# Nanobody design against an Actinomycetes B12-binding domain-containing protein

Target, a B12-binding domain-containing protein from Actinomycetes: MTPEEILRGLYDETLVGNGPRVLELTHEALGQGMEPQTLLFDALIPSLEEVGARFERGDFFVPEMLVAGRAMAGAMEVLRPLLADTGVETVGTFLMGTVKGDVHDIGKNLVNIML

Starting nanobody: QVQLQESGGGLVQAGGSLRLSCAASGSIFSISSTGWYRQAPGKEREFVAGIIVVDRTKYADSVKGRFTISRDNAKNTVYLQMNSLKPEDTAVYYCAVLSGGGGLRRLRNPSNLDYWGQGTQVTVSS

Backbone model:
Amino acid sequence: MTPEEILRGLYDETLVGNGPRVLELTHEALGQGMEPQTLLFDALIPSLEEVGARFERGDFFVPEMLVAGRAMAGAMEVLRPLLADTGVETVGTFLMGTVKGDVHDIGKNLVNIML
Amino acid sequence: QVQLQESGGGLVQAGGSLRLSCAASGSIFSISSTGWYRQAPGKEREFVAGIIVVDRTKYADSVKGRFTISRDNAKNTVYLQMNSLKPEDTAVYYCAVLSGGGGLRRLRNPSNLDYWGQGTQVTVSS
């Protein structure tokens, strides 16, 4: 798979809560040398931000948010140790800034629960 | 070795529209975050609009509802559709890419970008 296909797959499959597929794509991305922060910031976080937006406009409800959150949590089990090798505090600070800039309390709380 | 070339600038009356294009010499837009920036005389370069690989977008408050960023990976081109133009939109417009990811937030700071185009002049007359 190309990096573009992997990023789009991570975004789409997280949004619908397909945890097994999200994990497969995470491993394939890392196996071909993609940066863990690229997967996080260019696919996984944008996917949860879209979940939050759909919830706010009434298109998603709590079940959709929970399955998307579980899918991302599976990916984070793999990614978190790799991100820690590059500076855990820096990653945490960056995530908080990103969530505050795009989504109010709902999106921030969802990302924080997953991290 | 990646070259970005903006086009579609020009002179337009207030209320008019222009469509800017950013063409790349290589296949870069499908794997990079891309932004449009502008610089008016005597001012610093500022963020206008950005798009990431998964097609999420962000706009400066001054252009929301008037400008639309889009991407055509088959043509290796990023666009900025500018509607309802105002004299304060007069500037040189640049496209730029950020390789290696970093999301929409990193696009907002021009110092984070890796490759820049040469710029295209947009002049909006009153």

The site is a helical surface where target Leu7, Tyr11, Phe41 and Pro46 lie among charged residues, including Glu4, Arg8, Asp42 and Glu49. From the binder's CDR2 loop, Ile52, Val53, Val54 and Arg56 rest against these helices, while Asp55 forms a salt bridge with target Arg8. In CDR3, the backbones of Gly102 and Gly103 hydrogen-bond to target Asp42.

All structures and binding outcomes here are computed predictions, not measurements. Each step is compared with the baseline, the best design up to that point.

## Step 1: R56Y/G102I

Binder Arg56 lies against target Tyr11 and Pro46 and forms salt bridges with Glu49 and Glu50; binder Gly102 bonds to target Asp42. With tyrosine and isoleucine in their places, predicted affinity decreases, and the starting design stays. The variant has no reliable placement. Lost charge pairing or a crowded CDR3 could be responsible.

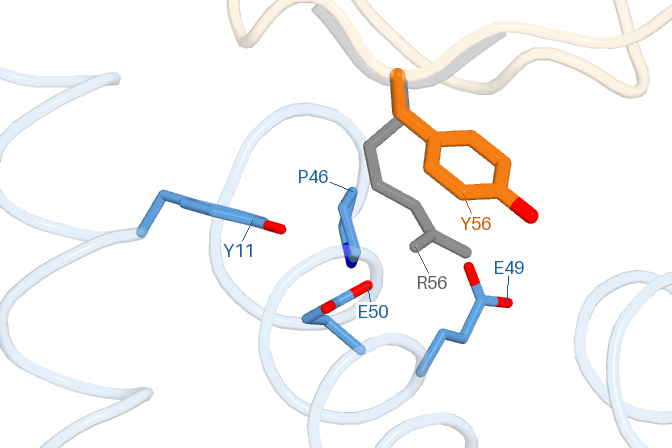
R56Y is overlaid on the earlier pose near target Tyr11, Pro46, Glu49 and Glu50, with the old side chain gray, the new orange and target residues blue. Here and below, any dashes link polar atoms that lie close in one sampled model; the discussion ignores those that don't recur across predictions.

## Step 2: S33N

In CDR1, Ser33 only grazes target Asp42. The swap to asparagine is predicted to strengthen binding greatly and becomes the baseline. Asn33 hydrogen-bonds to that aspartate, probably because its longer amide side chain spans a gap that serine cannot. Binder Arg56 also gains packing against target Glu50.

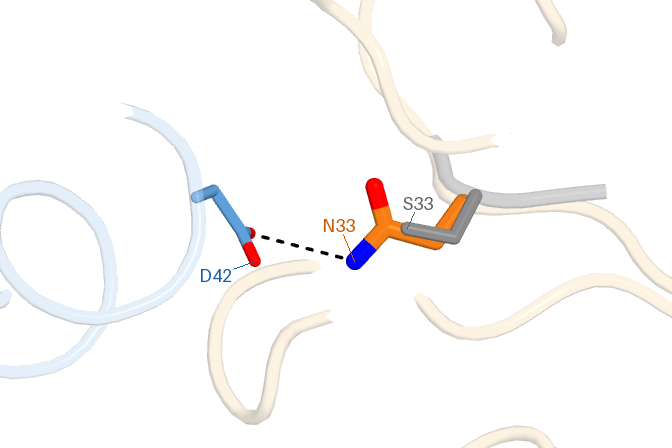
S33N is shown beside target Asp42.

## Step 3: R105P

Arg105 of CDR3, which now rests on target Phe94, becomes proline. The modelled interface deteriorates, so the swap is dropped. Pro105 keeps that contact, but binder Arg56 loses its packing against target Glu50. Proline restricts the backbone and may suit this version of the loop poorly, though the contacts give no clear cause.

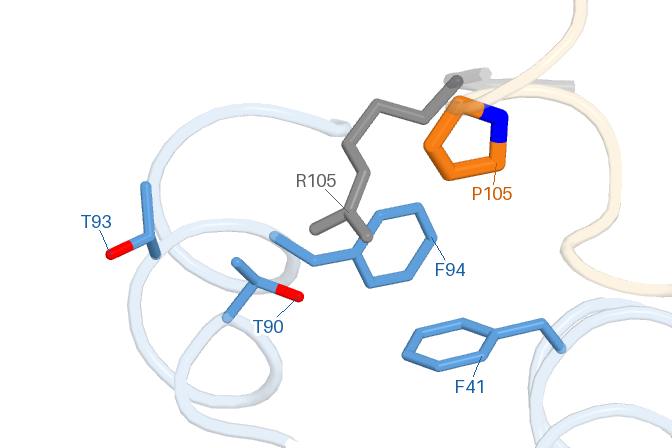
R105P appears with target Phe41, Thr90, Thr93 and Phe94.

## Step 4: R56S/R106K

Binder Arg56 touches target Tyr11 and Pro46 and pairs with Glu50, while binder Arg106 now has no consistent partner. The two swaps are predicted to be tolerated, without a gain, and the baseline stands. Ser56 only brushes target Tyr11 and Pro46, Lys106 stays unengaged, and binder Val54 picks up target Pro46. The salt bridge appears dispensable, as solvent-exposed charge pairs often are.

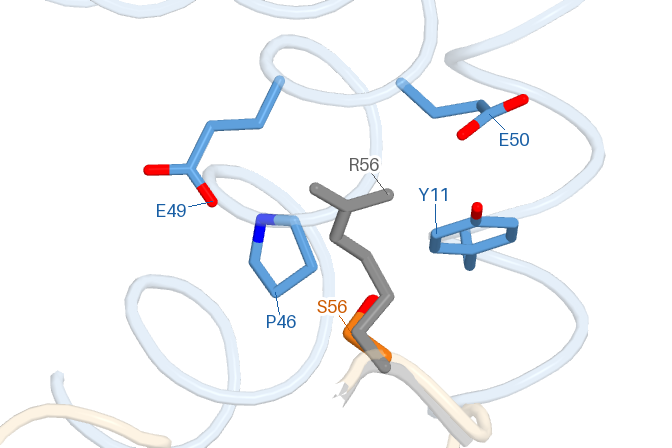
R56S is drawn with target Tyr11, Pro46, Glu49 and Glu50.

## Step 5: R56M/G102D

Methionine replaces binder Arg56 over target Tyr11, Pro46 and Glu50. Aspartate replaces binder Gly102, which in this baseline skims target Phe41 and Asp42. The pair is predicted to diminish binding and is set aside.

The nanobody shifts: Met56 meets target Pro46 and Glu49, binder Val54 gains target Pro46, and the Asp102 backbone bonds to target Asp42. Bringing two carboxylates close together may outweigh that bond, but neither swap is tested alone.

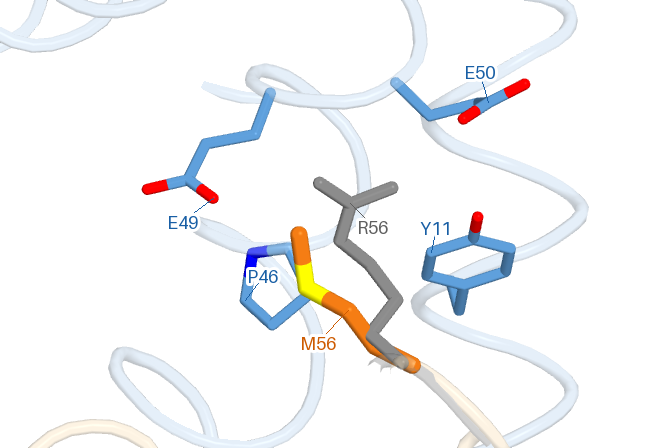
R56M is seen among target Tyr11, Pro46, Glu49 and Glu50.

## Step 6: G103D

Binder Gly103, whose backbone hydrogen-bonds to target Asp42, becomes aspartate. Predicted affinity decreases sharply, and glycine is retained. No dependable binding arrangement emerges. The new carboxylate may repel target Asp42, or the loop may need glycine's small size and backbone freedom to approach it.

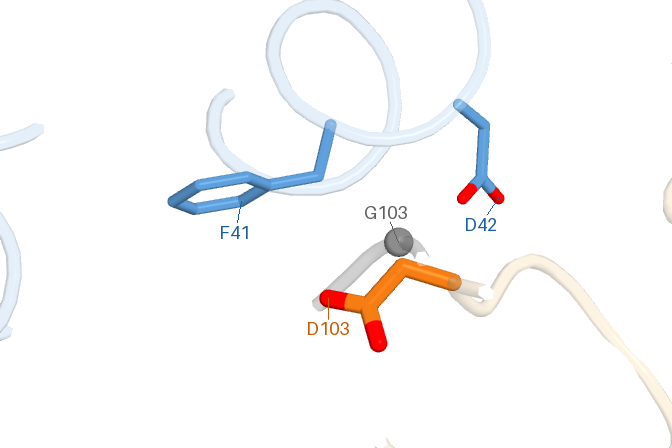
G103D is shown with target Phe41 and Asp42.

## Step 7: R56V

Binder Arg56, in contact with target Tyr11, Pro46 and Glu50, changes to valine alone. Predicted affinity is essentially unchanged, and the baseline stays. Val56 keeps only the packing against target Tyr11, suggesting that arginine's charge and reach bring little net benefit.

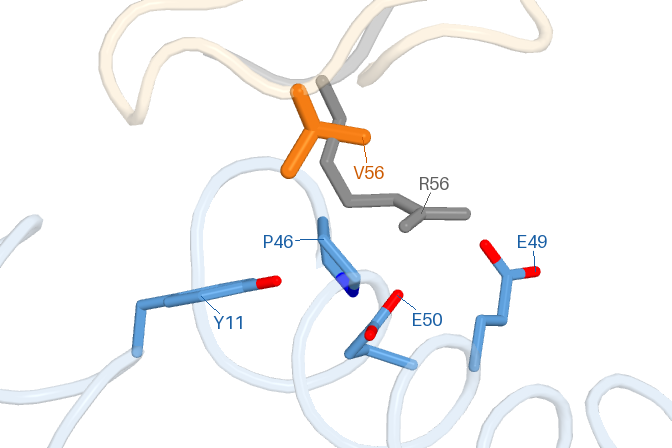
R56V appears beside target Tyr11, Pro46, Glu49 and Glu50.

## Step 8: V54W/R56H

Binder Val54, nestled against target Leu7, Arg8 and Tyr11, becomes tryptophan. Binder Arg56, which shares that tyrosine, becomes histidine. Together they are predicted to be severely damaging and are discarded. The variant cannot be placed with confidence. Since position 56 accepts other residues, an oversized tryptophan in valine's space is the likelier cause, although histidine may contribute.

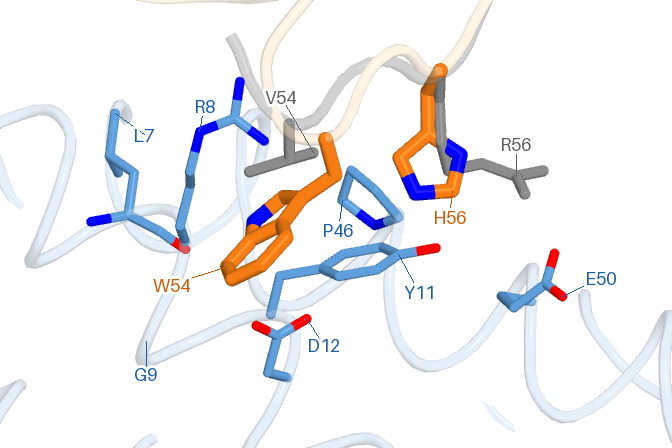
V54W/R56H is overlaid on the earlier pose near target Leu7, Arg8, Tyr11, Pro46 and Glu50.

## Step 9: R56M/R105Y

Two binder arginines change: Arg56, over target Tyr11, Pro46 and Glu50, and Arg105, on target Phe94. The modelled interface deteriorates markedly, and neither swap is kept. Met56 holds only target Pro46, while Tyr105 reaches both target Phe41 and Phe94. These contacts do not explain so large a drop. Removing two positive charges against an acidic target may play a part.

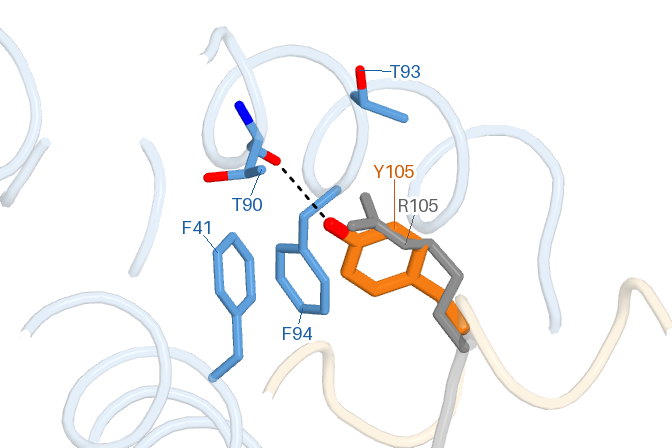
R105Y is drawn with target Phe41, Thr90, Thr93 and Phe94.

## Step 10: R56A/G102S

Alanine replaces binder Arg56 at target Tyr11, Pro46 and Glu50, and serine replaces binder Gly102 at the edge of target Phe41 and Asp42. This is predicted to weaken binding, leaving the baseline in place. Ala56 scarcely reaches target Pro46, and Ser102 keeps glycine's faint contacts. Shortening residue 56 is tolerated in steps 4 and 7, so reduced flexibility at 102 is a plausible but unproven cause.

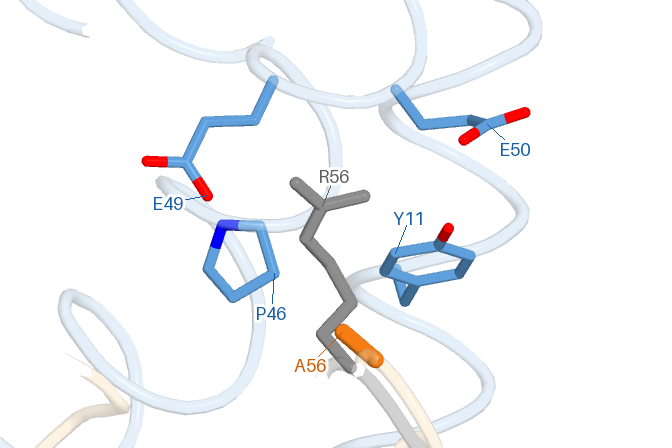
R56A is shown near target Tyr11, Pro46, Glu49 and Glu50.

## Step 11: I52F/G100A

Binder Ile52 sits against target Asp42 and Pro46, and binder Gly100 lightly contacts target Thr38 and Asp42. With phenylalanine and alanine there, predicted affinity decreases steeply, and both are rejected. The binding geometry becomes uncertain. The ring may be too bulky for the space beside the helix, or alanine may distort the glycine run of CDR3.

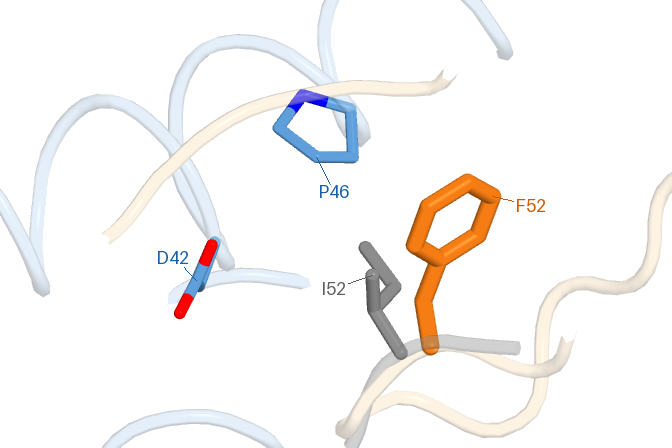
I52F appears with target Asp42 and Pro46.

## Step 12: L104F/R105P

Binder Leu104, which has no lasting target contact, becomes phenylalanine, while Arg105, on target Phe94, again becomes proline. The combination is predicted to boost binding and joins S33N in the baseline.

Pro105 now lies against both target Phe41 and Phe94, though Phe104 finds no steady partner. Binder Lys58 gains a salt bridge to target Glu49, and binder Ile52 loses its packing on target Asp42. Because proline alone is unfavorable in step 3, Phe104 evidently matters, perhaps by shaping the loop. Whether it would help without proline is untested.

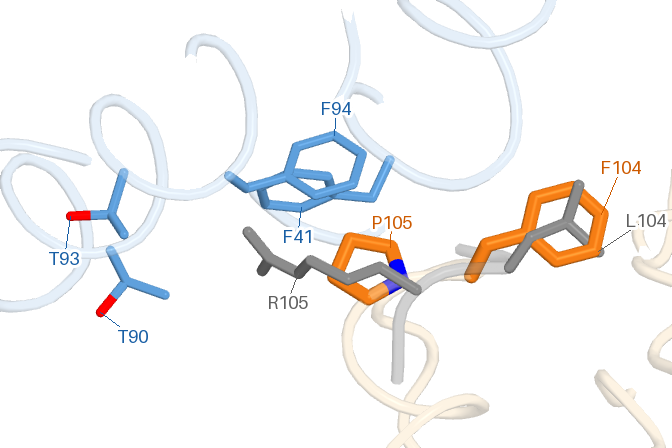
L104F/R105P is seen with target Phe41, Thr90, Thr93 and Phe94.

## Step 13: V54S/R56Q

Serine replaces binder Val54 against target Leu7, Arg8 and Tyr11, and glutamine replaces binder Arg56 against target Tyr11, Pro46 and Glu50. The swaps are predicted to weaken binding drastically and are not carried forward. No convincing pose results. Taken with step 8, this suggests that position 54 needs a compact hydrophobic group, though both steps also alter residue 56.

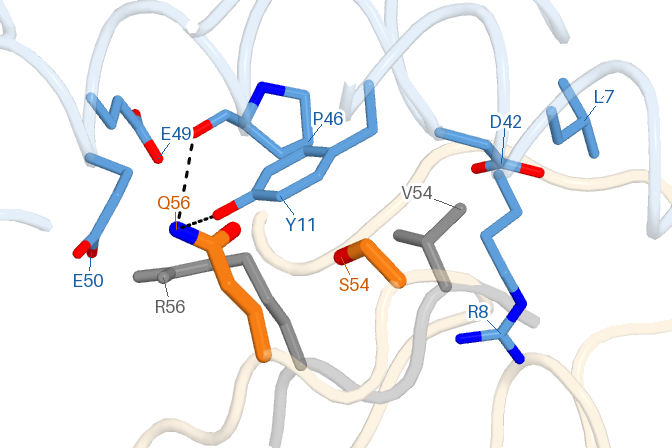
V54S/R56Q is drawn with target Leu7, Arg8, Tyr11, Pro46 and Glu50.

## Step 14: G101V/G103S

Binder Gly101 grazes target Thr38 and Asp42, and binder Gly103 bonds to the latter through its backbone. Valine and serine here are predicted to be highly damaging, so the glycines stay. The variant lacks a trustworthy placement. Neither swap adds charge, which points to crowding or altered backbone shape, an explanation that would also fit step 6.

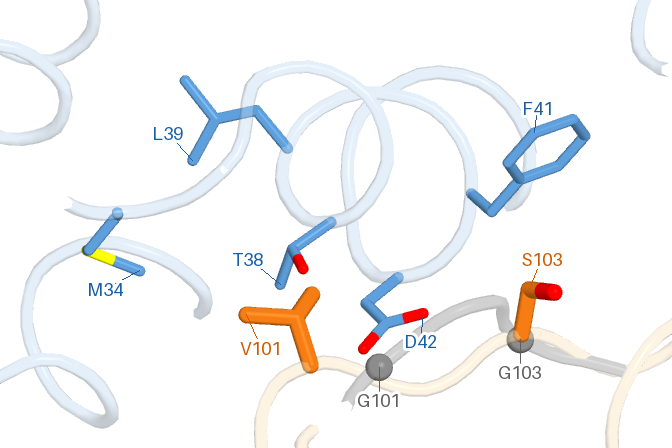
G101V/G103S is overlaid on the earlier pose near target Thr38, Phe41 and Asp42.

## Step 15: I52L/R56S

Binder Ile52, on target Pro46, becomes leucine, and binder Arg56, on target Tyr11, Pro46 and Glu50, becomes serine. Predicted affinity increases, and both swaps enter the baseline. Leu52 still rests on target Pro46, which Ser56 only brushes, so the contacts do not account for the gain. Serine appears neutral in step 4, hinting that leucine's different branching fits better, but its effect is not isolated.

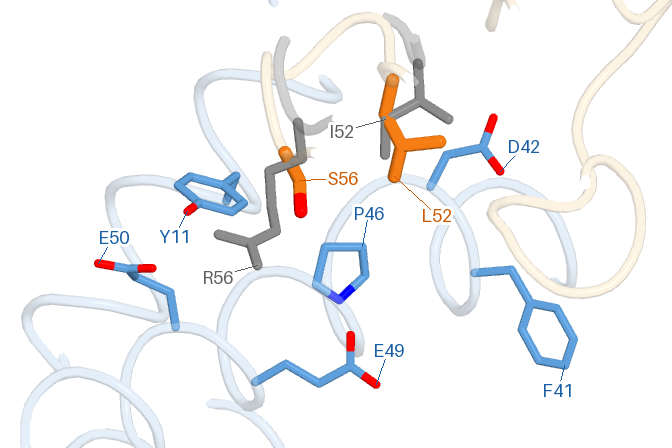
I52L/R56S is shown with target Tyr11, Asp42, Pro46, Glu49 and Glu50.

## The resulting design and what the target wants

The best design carries S33N/I52L/R56S/L104F/R105P, with a confidently modelled interface and predicted binding far better than at the start.

Its sequence: QVQLQESGGGLVQAGGSLRLSCAASGSIFSISNTGWYRQAPGKEREFVAGILVVDSTKYADSVKGRFTISRDNAKNTVYLQMNSLKPEDTAVYYCAVLSGGGGFPRLRNPSNLDYWGQGTQVTVSS

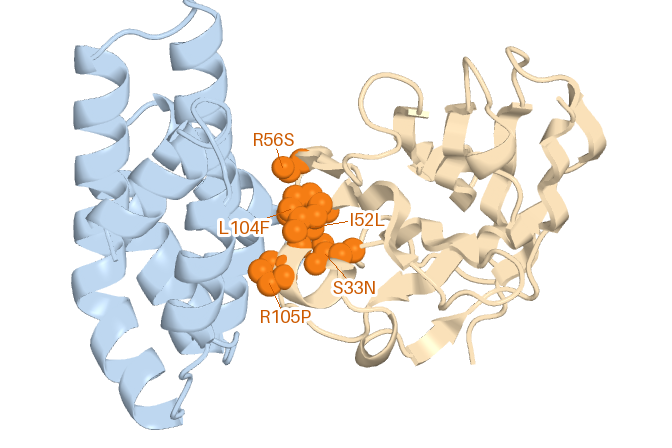
The whole complex shows the target in pale blue and the binder in pale orange, with side chains that differ from the start as orange spheres.

The predictions favor surrounding target Asp42 with neutral hydrogen-bond donors: the side chain of binder Asn33, the only gain traced to a single swap, and the backbones of Gly102 and Gly103. Every variant that alters binder glycines 100 to 103 fares worse, although only Gly103 is changed alone.

In CDR2, they favor modest aliphatic side chains: Leu52 on target Pro46, Val53 on target Glu4, and Val54 on target Leu7, Arg8 and Tyr11. Binder Asp55 and Lys58 supply complementary charges for target Arg8 and Glu49. Binder position 56 can do without its salt bridge, accepting serine or valine. In CDR3, Pro105 ends up against target Phe41 and is favored when accompanied by binder Phe104.

The predictions argue against acidic side chains near target Asp42. On the weaker evidence of paired swaps, they also disfavor aromatic bulk at binder positions 52 and 54, a small polar residue at 54, and the R56M/R105Y combination.